# Editing a minibinder against an Agenet domain-containing protein

The target is an Agenet domain-containing protein from lamiids.

Target sequence: MDFQKGDEVEVESGELGFIGSYYEATIISSIGTSRYKVNYKTLLTEDESELLEEIVTPSRVRPIPPHIANPVGDFNLYDGIDVFDNDGWWFGFIYGNIEFDYIVYFPTTDEELKYPPDVLRTHQEWTYKGK

Starting binder sequence: MKNRKDPTKEELDALIEGERVMEEYLEYKDLRRQGLLNEEDEKRYEELSKQFKEYSETFMKIKEQFEPEEFKKIMKEAREELKKQQ

Structure prediction before any mutation:
Amino acid sequence: MDFQKGDEVEVESGELGFIGSYYEATIISSIGTSRYKVNYKTLLTEDESELLEEIVTPSRVRPIPPHIANPVGDFNLYDGIDVFDNDGWWFGFIYGNIEFDYIVYFPTTDEELKYPPDVLRTHQEWTYKGK
Amino acid sequence: MKNRKDPTKEELDALIEGERVMEEYLEYKDLRRQGLLNEEDEKRYEELSKQFKEYSETFMKIKEQFEPEEFKKIMKEAREELKKQQ
């Protein structure tokens, strides 16, 4: 899939240990056939003066996942889910629930944290189709 | 019922195997996202996904028998033992 200037996308974190985590961004430009320049929606530069820009490979970029309506609102044990926290979507697994919240396990950081359902979404996979 | 301190060898082995499956699943997941899996690797990924979900019953049966802090220690031991086997 080719992205165009102005497209809203999600960009996979390039940091080790954050496999499956994505930040929202906008395509600023294509750089040849091998890279995109993106501007993050919320991530800031180190000095916090402006929104961060990055040049990334296409395999790190995906379209915003389609919305999945789940009116029952129930996630099952070991379902893969994304949690919105710290300006990004973080991949984890449902490990339980307490009252109205879910317990989420993050295998990359080995943490169990509690979240309300309104920051969760069904984890959808995306596969880069390289040239 | 839930004041156990040590898992049986069978329970610990099951937890170690579950952790091994999760690690391999995550490796394949990252490769799949990058478009780097061939047809055989895609089959392996599907098997790993199934194995991981099947593990959930075993995990919960074991976890329910320990206090949360004791289970956290057991999982730390299981992960350390897995590293020794690799």

All structures here are computed, so every effect on binding is a prediction, not a measurement.

## 1. F59→R

Binder F59, on helix 2, rests against target Y78 and Y95. With arginine there, the design is a far better predicted binder and becomes the working design. R59 lies against target Y105 and forms salt bridges with target D110 and E112, while binder S56 gains a hydrogen bond to target Y95. The gain probably comes from placing a positive charge at an acidic patch that phenylalanine cannot pair with.

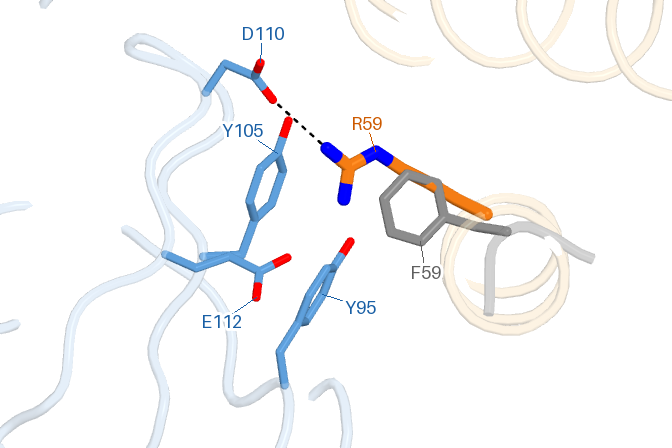
F59→R beside target Y95, Y105, D110 and E112, with the old binder laid onto the new pose, the old side chain gray, the new one orange and target residues blue. The close-ups each come from a single predicted structure, whose polar contacts are dashed; only those that persist from model to model count as bonds in the text.

## 2. R59→Y

Tyrosine replaces the binder arginine that touches target Y105, D110 and E112. Predicted binding is greatly reduced, and the working design keeps R59. Y59 settles against target Y78 and Y95, as phenylalanine does, and the salt bridges disappear. A ring here seems a poor substitute for the charge, even with a hydroxyl attached.

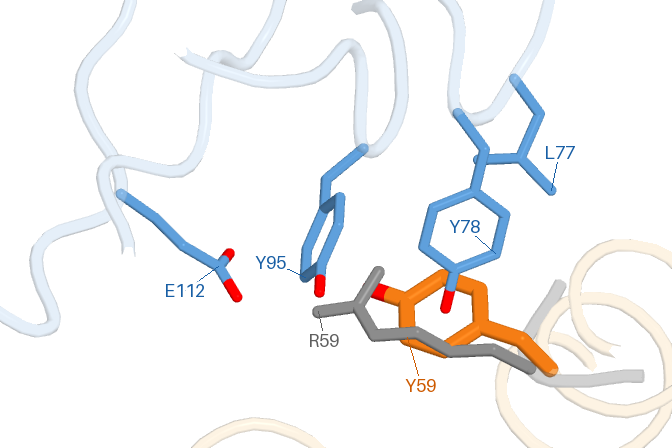
R59→Y near target L77, Y78, Y95 and E112, with the old binder laid onto the new pose.

## 3. F52→V

Binder F52, on helix 2, contacts target F93. The valine variant ranks higher, and the edit is carried forward. V52 still reaches target F93, and binder M22 now touches that ring too. A smaller hydrophobic side chain may leave room for the binder's helices to fit more closely around it.

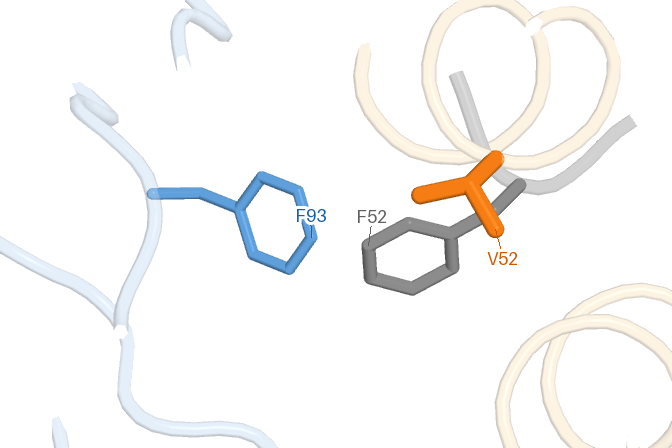
F52→V next to target F93.

## 4. Y25→A

On helix 1, binder Y25 lies against target F91 and F93. Cutting it back to alanine gives a far poorer predicted binder, so Y25 stays. The variant cannot be placed on the target with confidence, which leaves no new contacts to read. The likely cost is the loss of a broad ring covering the target's phenylalanines, a surface that a methyl group cannot span.

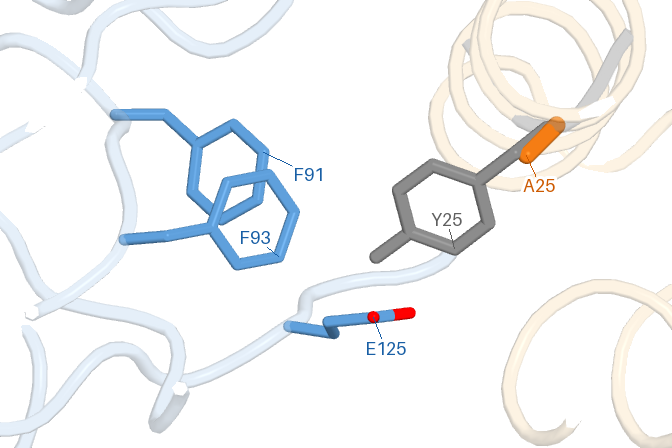
Y25→A near target F91, F93 and E125, with the variant laid onto the earlier design's pose.

## 5. R4→K

Binder R4 sits in a loop and has no lasting contact with the target. Lysine leaves predicted binding essentially unchanged and is not adopted. K4 does not engage the target either, and little effect is expected from a swap that preserves charge away from the interface.

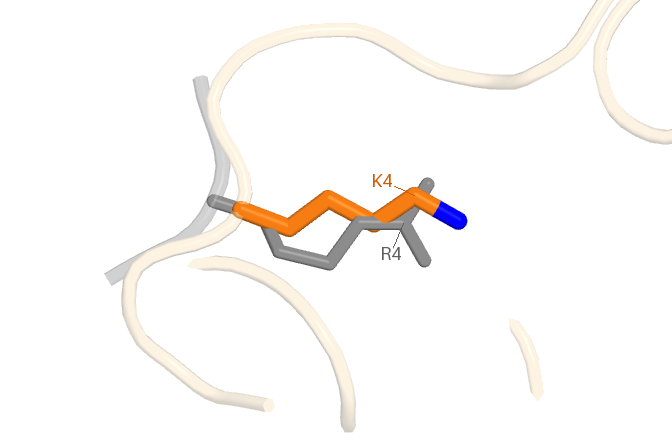
R4→K, with no target residue close enough to be drawn.

## 6. M60→I

Binder M60, on helix 2, touches target Y95. The isoleucine variant ranks about level with the working design, which retains M60. I60 contacts target Y78 as well as Y95. Binder K53 gains a salt bridge to target D79, while binder R59 gains a hydrogen bond to target Y105 and loses its salt bridge to target E112. These shifts may roughly cancel.

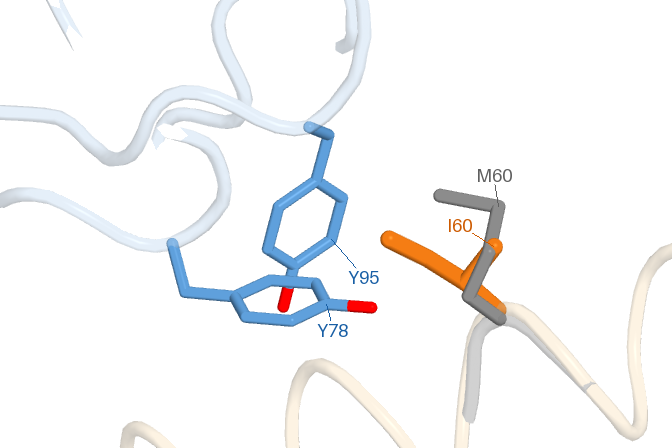
M60→I beside target Y78 and Y95.

## 7. K29→G

Binder K29, on helix 1, runs along target I19 and F91, hydrogen-bonds to target H123 and forms a salt bridge with target E125. With glycine in its place, the design is predicted to bind far more weakly, and K29 is kept. No reliable bound arrangement emerges for the variant. Lysine appears to suit this site because its hydrocarbon stem covers nonpolar residues while its charged tip meets polar ones. Glycine offers neither and may also destabilize the helix.

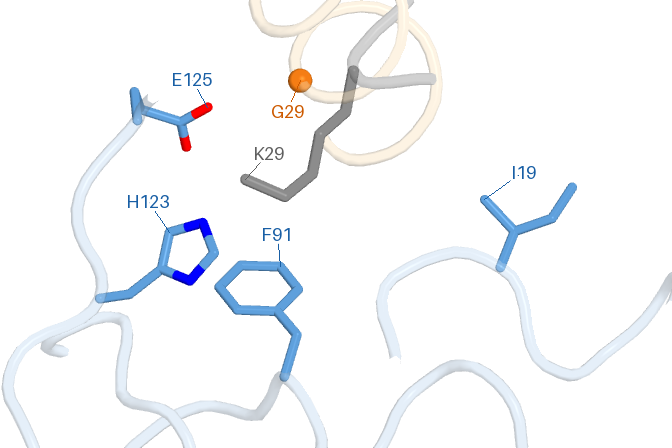
K29→G with target I19, F91, H123 and E125.

## 8. M22→I

This edit puts isoleucine at binder M22, a helix 1 residue touching target F93 and P107. The result is inferior by the score, so methionine remains. I22 holds on to target P107 but no longer meets F93. Isoleucine is shorter and branches near the backbone, so it probably lacks the reach this position needs.

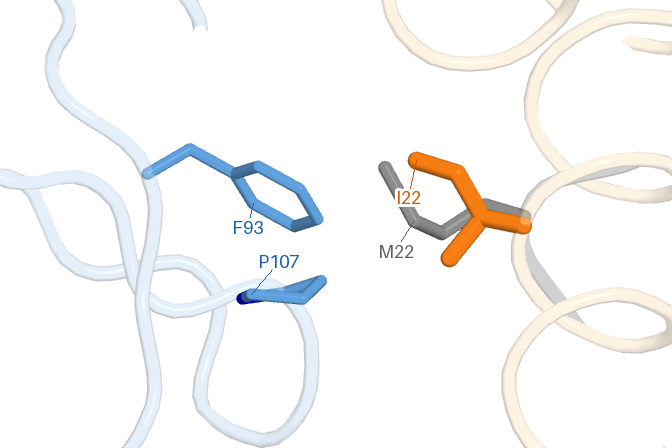
M22→I near target F93 and P107.

## 9. S56→L

Binder S56, on helix 2, touches target Y78 and Y95 and hydrogen-bonds to the latter. Predicted binding improves with leucine, which joins the working design. L56 nestles among target Y78, F93, Y95 and Y105. Target Y95 now hydrogen-bonds with binder R59 and with the binder backbone at positions 56 and 60, and binder K63 comes into contact with target E112. Leucine likely fills an aromatic hollow that serine leaves partly empty, while the target tyrosine still finds polar partners.

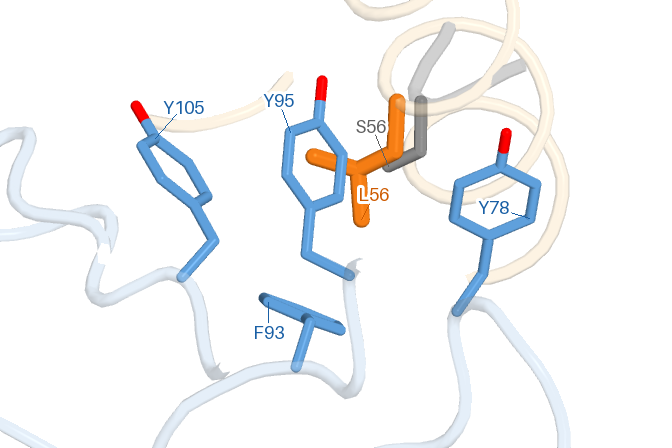
S56→L among target Y78, F93, Y95 and Y105.

## 10. M60→L

Binder M60 now leans on target Y95 and hydrogen-bonds to it through the backbone. Leucine makes neither a better nor a poorer predicted binder, and the working design stays as it is. L60 preserves both interactions and adds contact with target Y78. As with isoleucine, touching that ring from this position seems to be worth little.

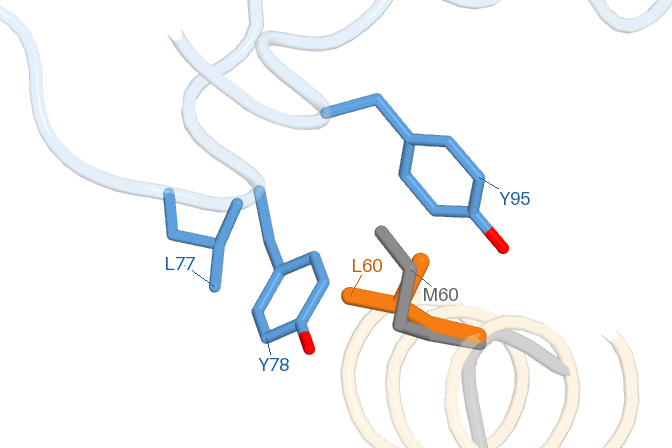
M60→L near target L77, Y78 and Y95.

## 11. R59→Y

Tyrosine is tried at binder position 59 again, now with V52 and L56 present. Here R59 hydrogen-bonds to target Y95, lies against Y95 and Y105, and pairs with target D110 and E112. The variant ranks lower and is set aside. Y59 touches only target Y95, and other interactions lapse, including the backbone hydrogen bond from binder L56 to that residue and the contact of binder K63 with target E112. The drop is smaller than in trial 2, but it again suggests that the acidic patch favors a positive partner.

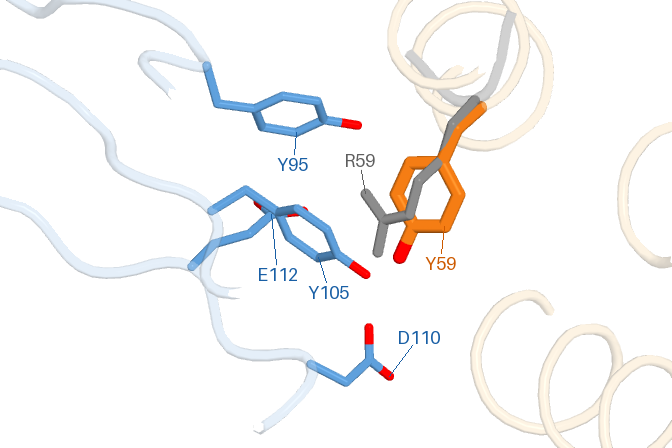
R59→Y beside target Y95, Y105, D110 and E112.

## 12. L56→K

Lysine replaces binder L56, which is surrounded by target Y78, F93, Y95 and Y105. The variant is far inferior by the score, and L56 stays. Its position on the target is too uncertain for contacts to be assigned. A plausible explanation is that lysine's charged tip would have to shed water to enter the hollow, a cost that leucine largely avoids.

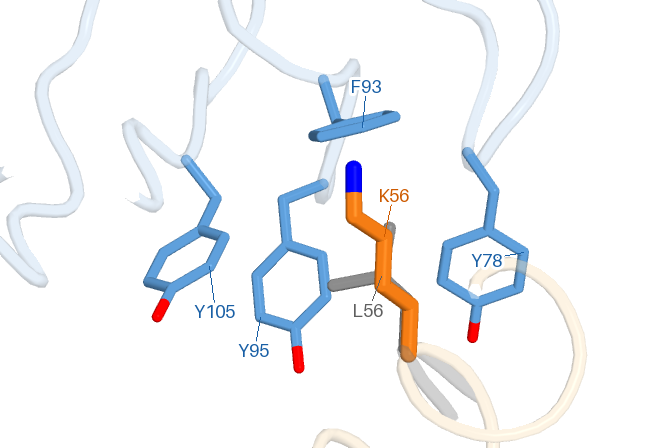
L56→K among target Y78, F93, Y95 and Y105, with the variant laid onto the earlier design's pose.

## 13. M22→F

Binder M22, in contact with target F93 and P107, becomes phenylalanine. The design is predicted to bind about as tightly as before, so M22 is retained. F22 keeps both contacts and extends to target Y105, while binder L26 loses touch with target P107. Together with trial 8, this suggests that reaching target F93 matters, since methionine and phenylalanine manage it and isoleucine does not.

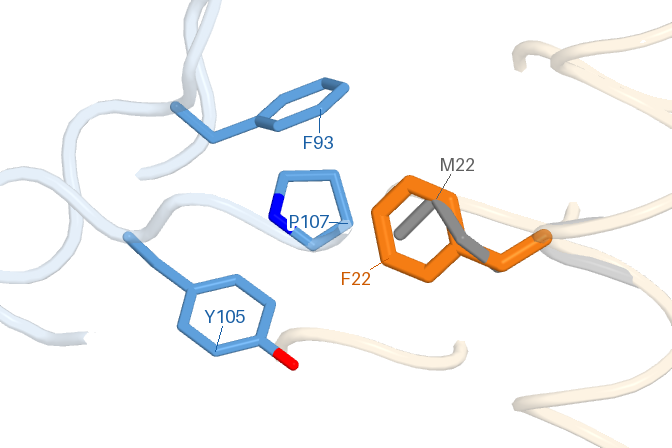
M22→F next to target F93, Y105 and P107.

## 14. R79→H

From helix 3, binder R79 hydrogen-bonds to target Y105 and the backbone of target P107, and forms a salt bridge with target D110. Histidine leaves the ranking about the same and is not carried forward. H79 still touches target D110 but makes none of those polar interactions, and binder K53 loses contact with target Y78. The contacts do not explain why so little changes, although polar interactions exposed to water often contribute less than they appear to.

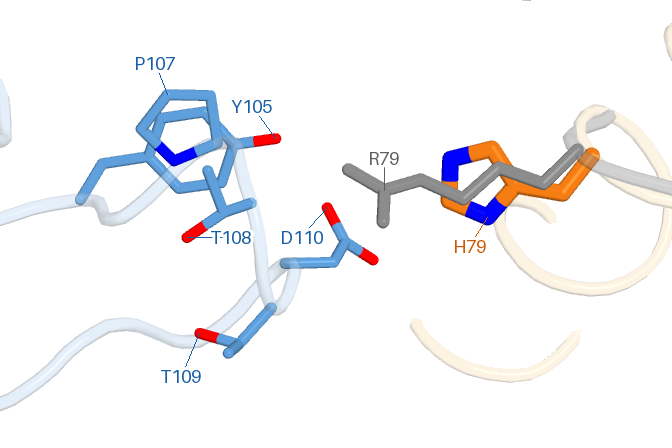
R79→H near target Y105, P107, T108, T109 and D110.

## 15. M60→F

An aromatic ring replaces the side chain of binder M60, which rests on target Y95. Predicted binding holds steady, and the working design keeps methionine. F60 touches target Y78 and Y95 and retains the backbone hydrogen bond. Binder K63 also meets target Y95, and binder M75 meets target D110. The added contacts may be too peripheral to matter.

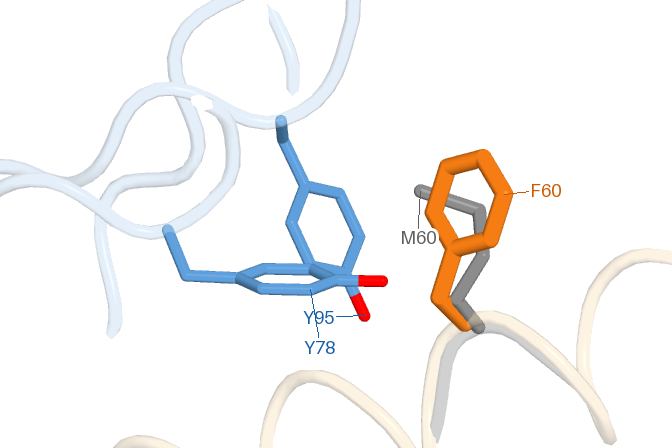
M60→F beside target Y78 and Y95.

## 16. G35→M

Binder G35, in the loop after helix 1, only grazes target T127 and Y128. Methionine there makes a poorer predicted binder, so glycine stays. M35 lies against target T127, Y128 and K129. Binder R32 loses its backbone hydrogen bond to target T127, and binder L26 shifts from target I19 to F91. Glycine may allow a loop shape or a close approach that a long side chain disturbs, outweighing the added contact.

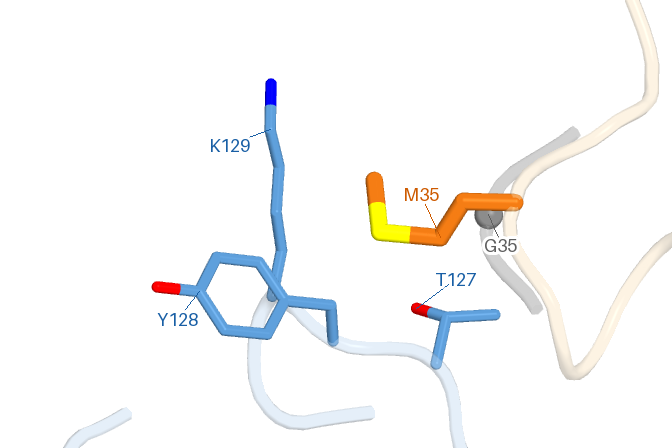
G35→M near target T127, Y128 and K129.

## 17. L56→E

Glutamate takes the place of binder L56 amid target Y78, F93, Y95 and Y105. The variant is predicted to bind more weakly and is dropped. E56 touches target Y78, F93 and Y95 and hydrogen-bonds to Y95, but misses Y105. Binder R59 and M60 both lose their hydrogen bonds to target Y95. The penalty is milder than for lysine, yet both charges rank below leucine, consistent with a hollow that prefers a nonpolar occupant.

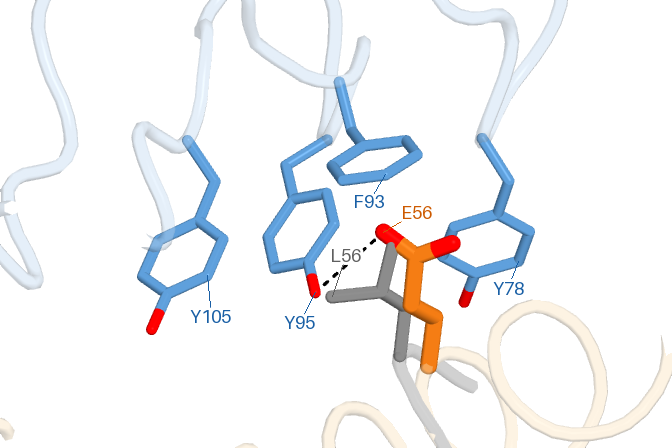
L56→E among target Y78, F93, Y95 and Y105.

## 18. M60→I

Isoleucine is tried again at binder M60, which touches target Y95, this time with binder L56 a helical turn away. The two designs are comparable by the score, and M60 remains. I60 reproduces both the contact and the backbone hydrogen bond with target Y95. That bond needs no particular side chain, which may explain why isoleucine, leucine and phenylalanine all serve about as well as methionine.

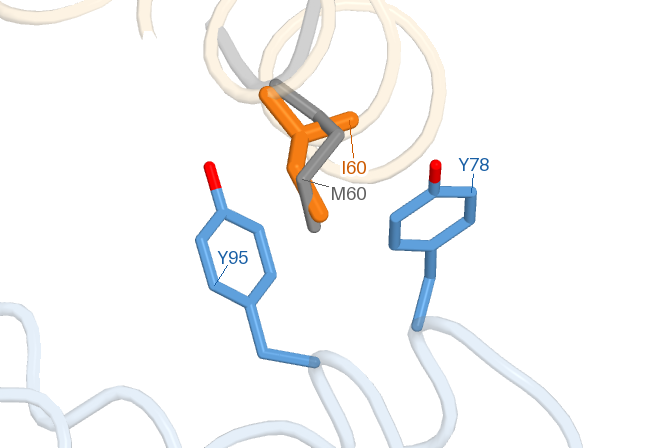
M60→I next to target Y78 and Y95.

## 19. E57→F

Binder E57, on helix 2, sits against target Y78. Predicted binding is about the same with phenylalanine, and the edit is not kept. F57 touches the same tyrosine, and binder M75 gains contact with target D110. Position 57 probably lies on the rim of the interface, where a ring offers little advantage over glutamate.

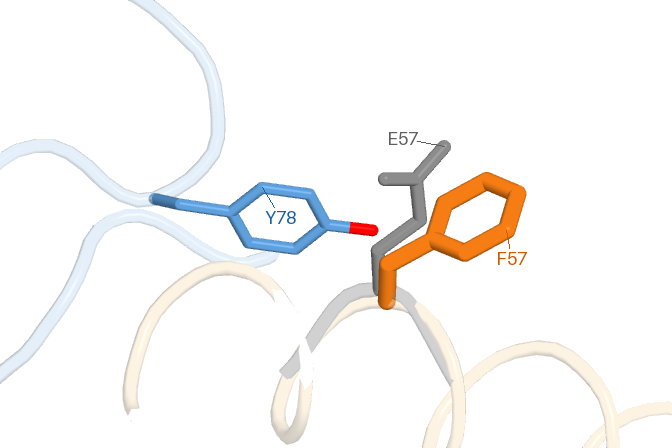
E57→F beside target Y78.

## The resulting design

The best design overall carries F59→R + F52→V + S56→L. It is a far better predicted binder than the starting design, and its interface is modeled with confidence.

Final binder sequence: MKNRKDPTKEELDALIEGERVMEEYLEYKDLRRQGLLNEEDEKRYEELSKQVKEYLETRMKIKEQFEPEEFKKIMKEAREELKKQQ

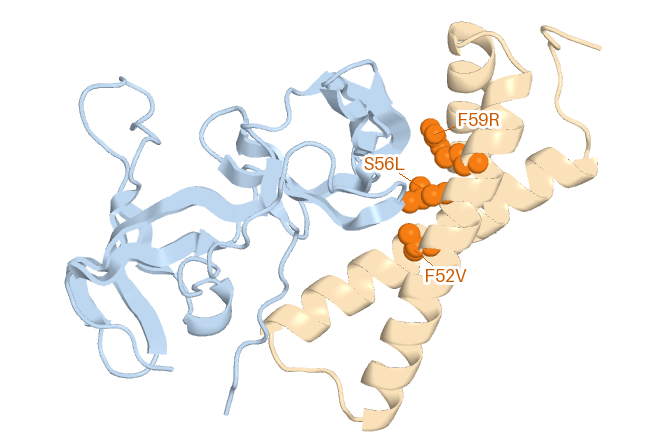
The whole final complex, with the target pale blue, the binder pale orange and the side chains that differ from the start as orange spheres.

## What this target wants from a binder

The predictions favor a binder that covers the target's aromatic surface (Y78, F91, F93, Y95 and Y105) with well-fitted hydrophobic side chains and meets the neighboring acidic residues with positive charges.

On binder helix 2, they favor arginine at 59 to pair with target D110 and E112, leucine at 56 to fill the aromatic hollow, and valine over phenylalanine at 52 beside target F93. On helix 1, they favor tyrosine at 25 against target F91, lysine at 29 reaching target H123 and E125, and methionine or phenylalanine at 22, long enough to span target F93 and P107. Glycine is preferred at loop position 35. Positions 25, 29 and 35 are each compared with only one alternative, so other residues might also serve.

The predictions argue against phenylalanine or tyrosine at binder position 59, either charge at 56, isoleucine at 22, methionine at 35, and stripping the side chain from 25 or 29. Binder positions 4, 57, 60 and 79 tolerate the edits tried without gaining from them. Extra contact alone does not reliably improve predicted binding, and the favored edits appear to be those that match a side chain's size and charge to the patch it faces.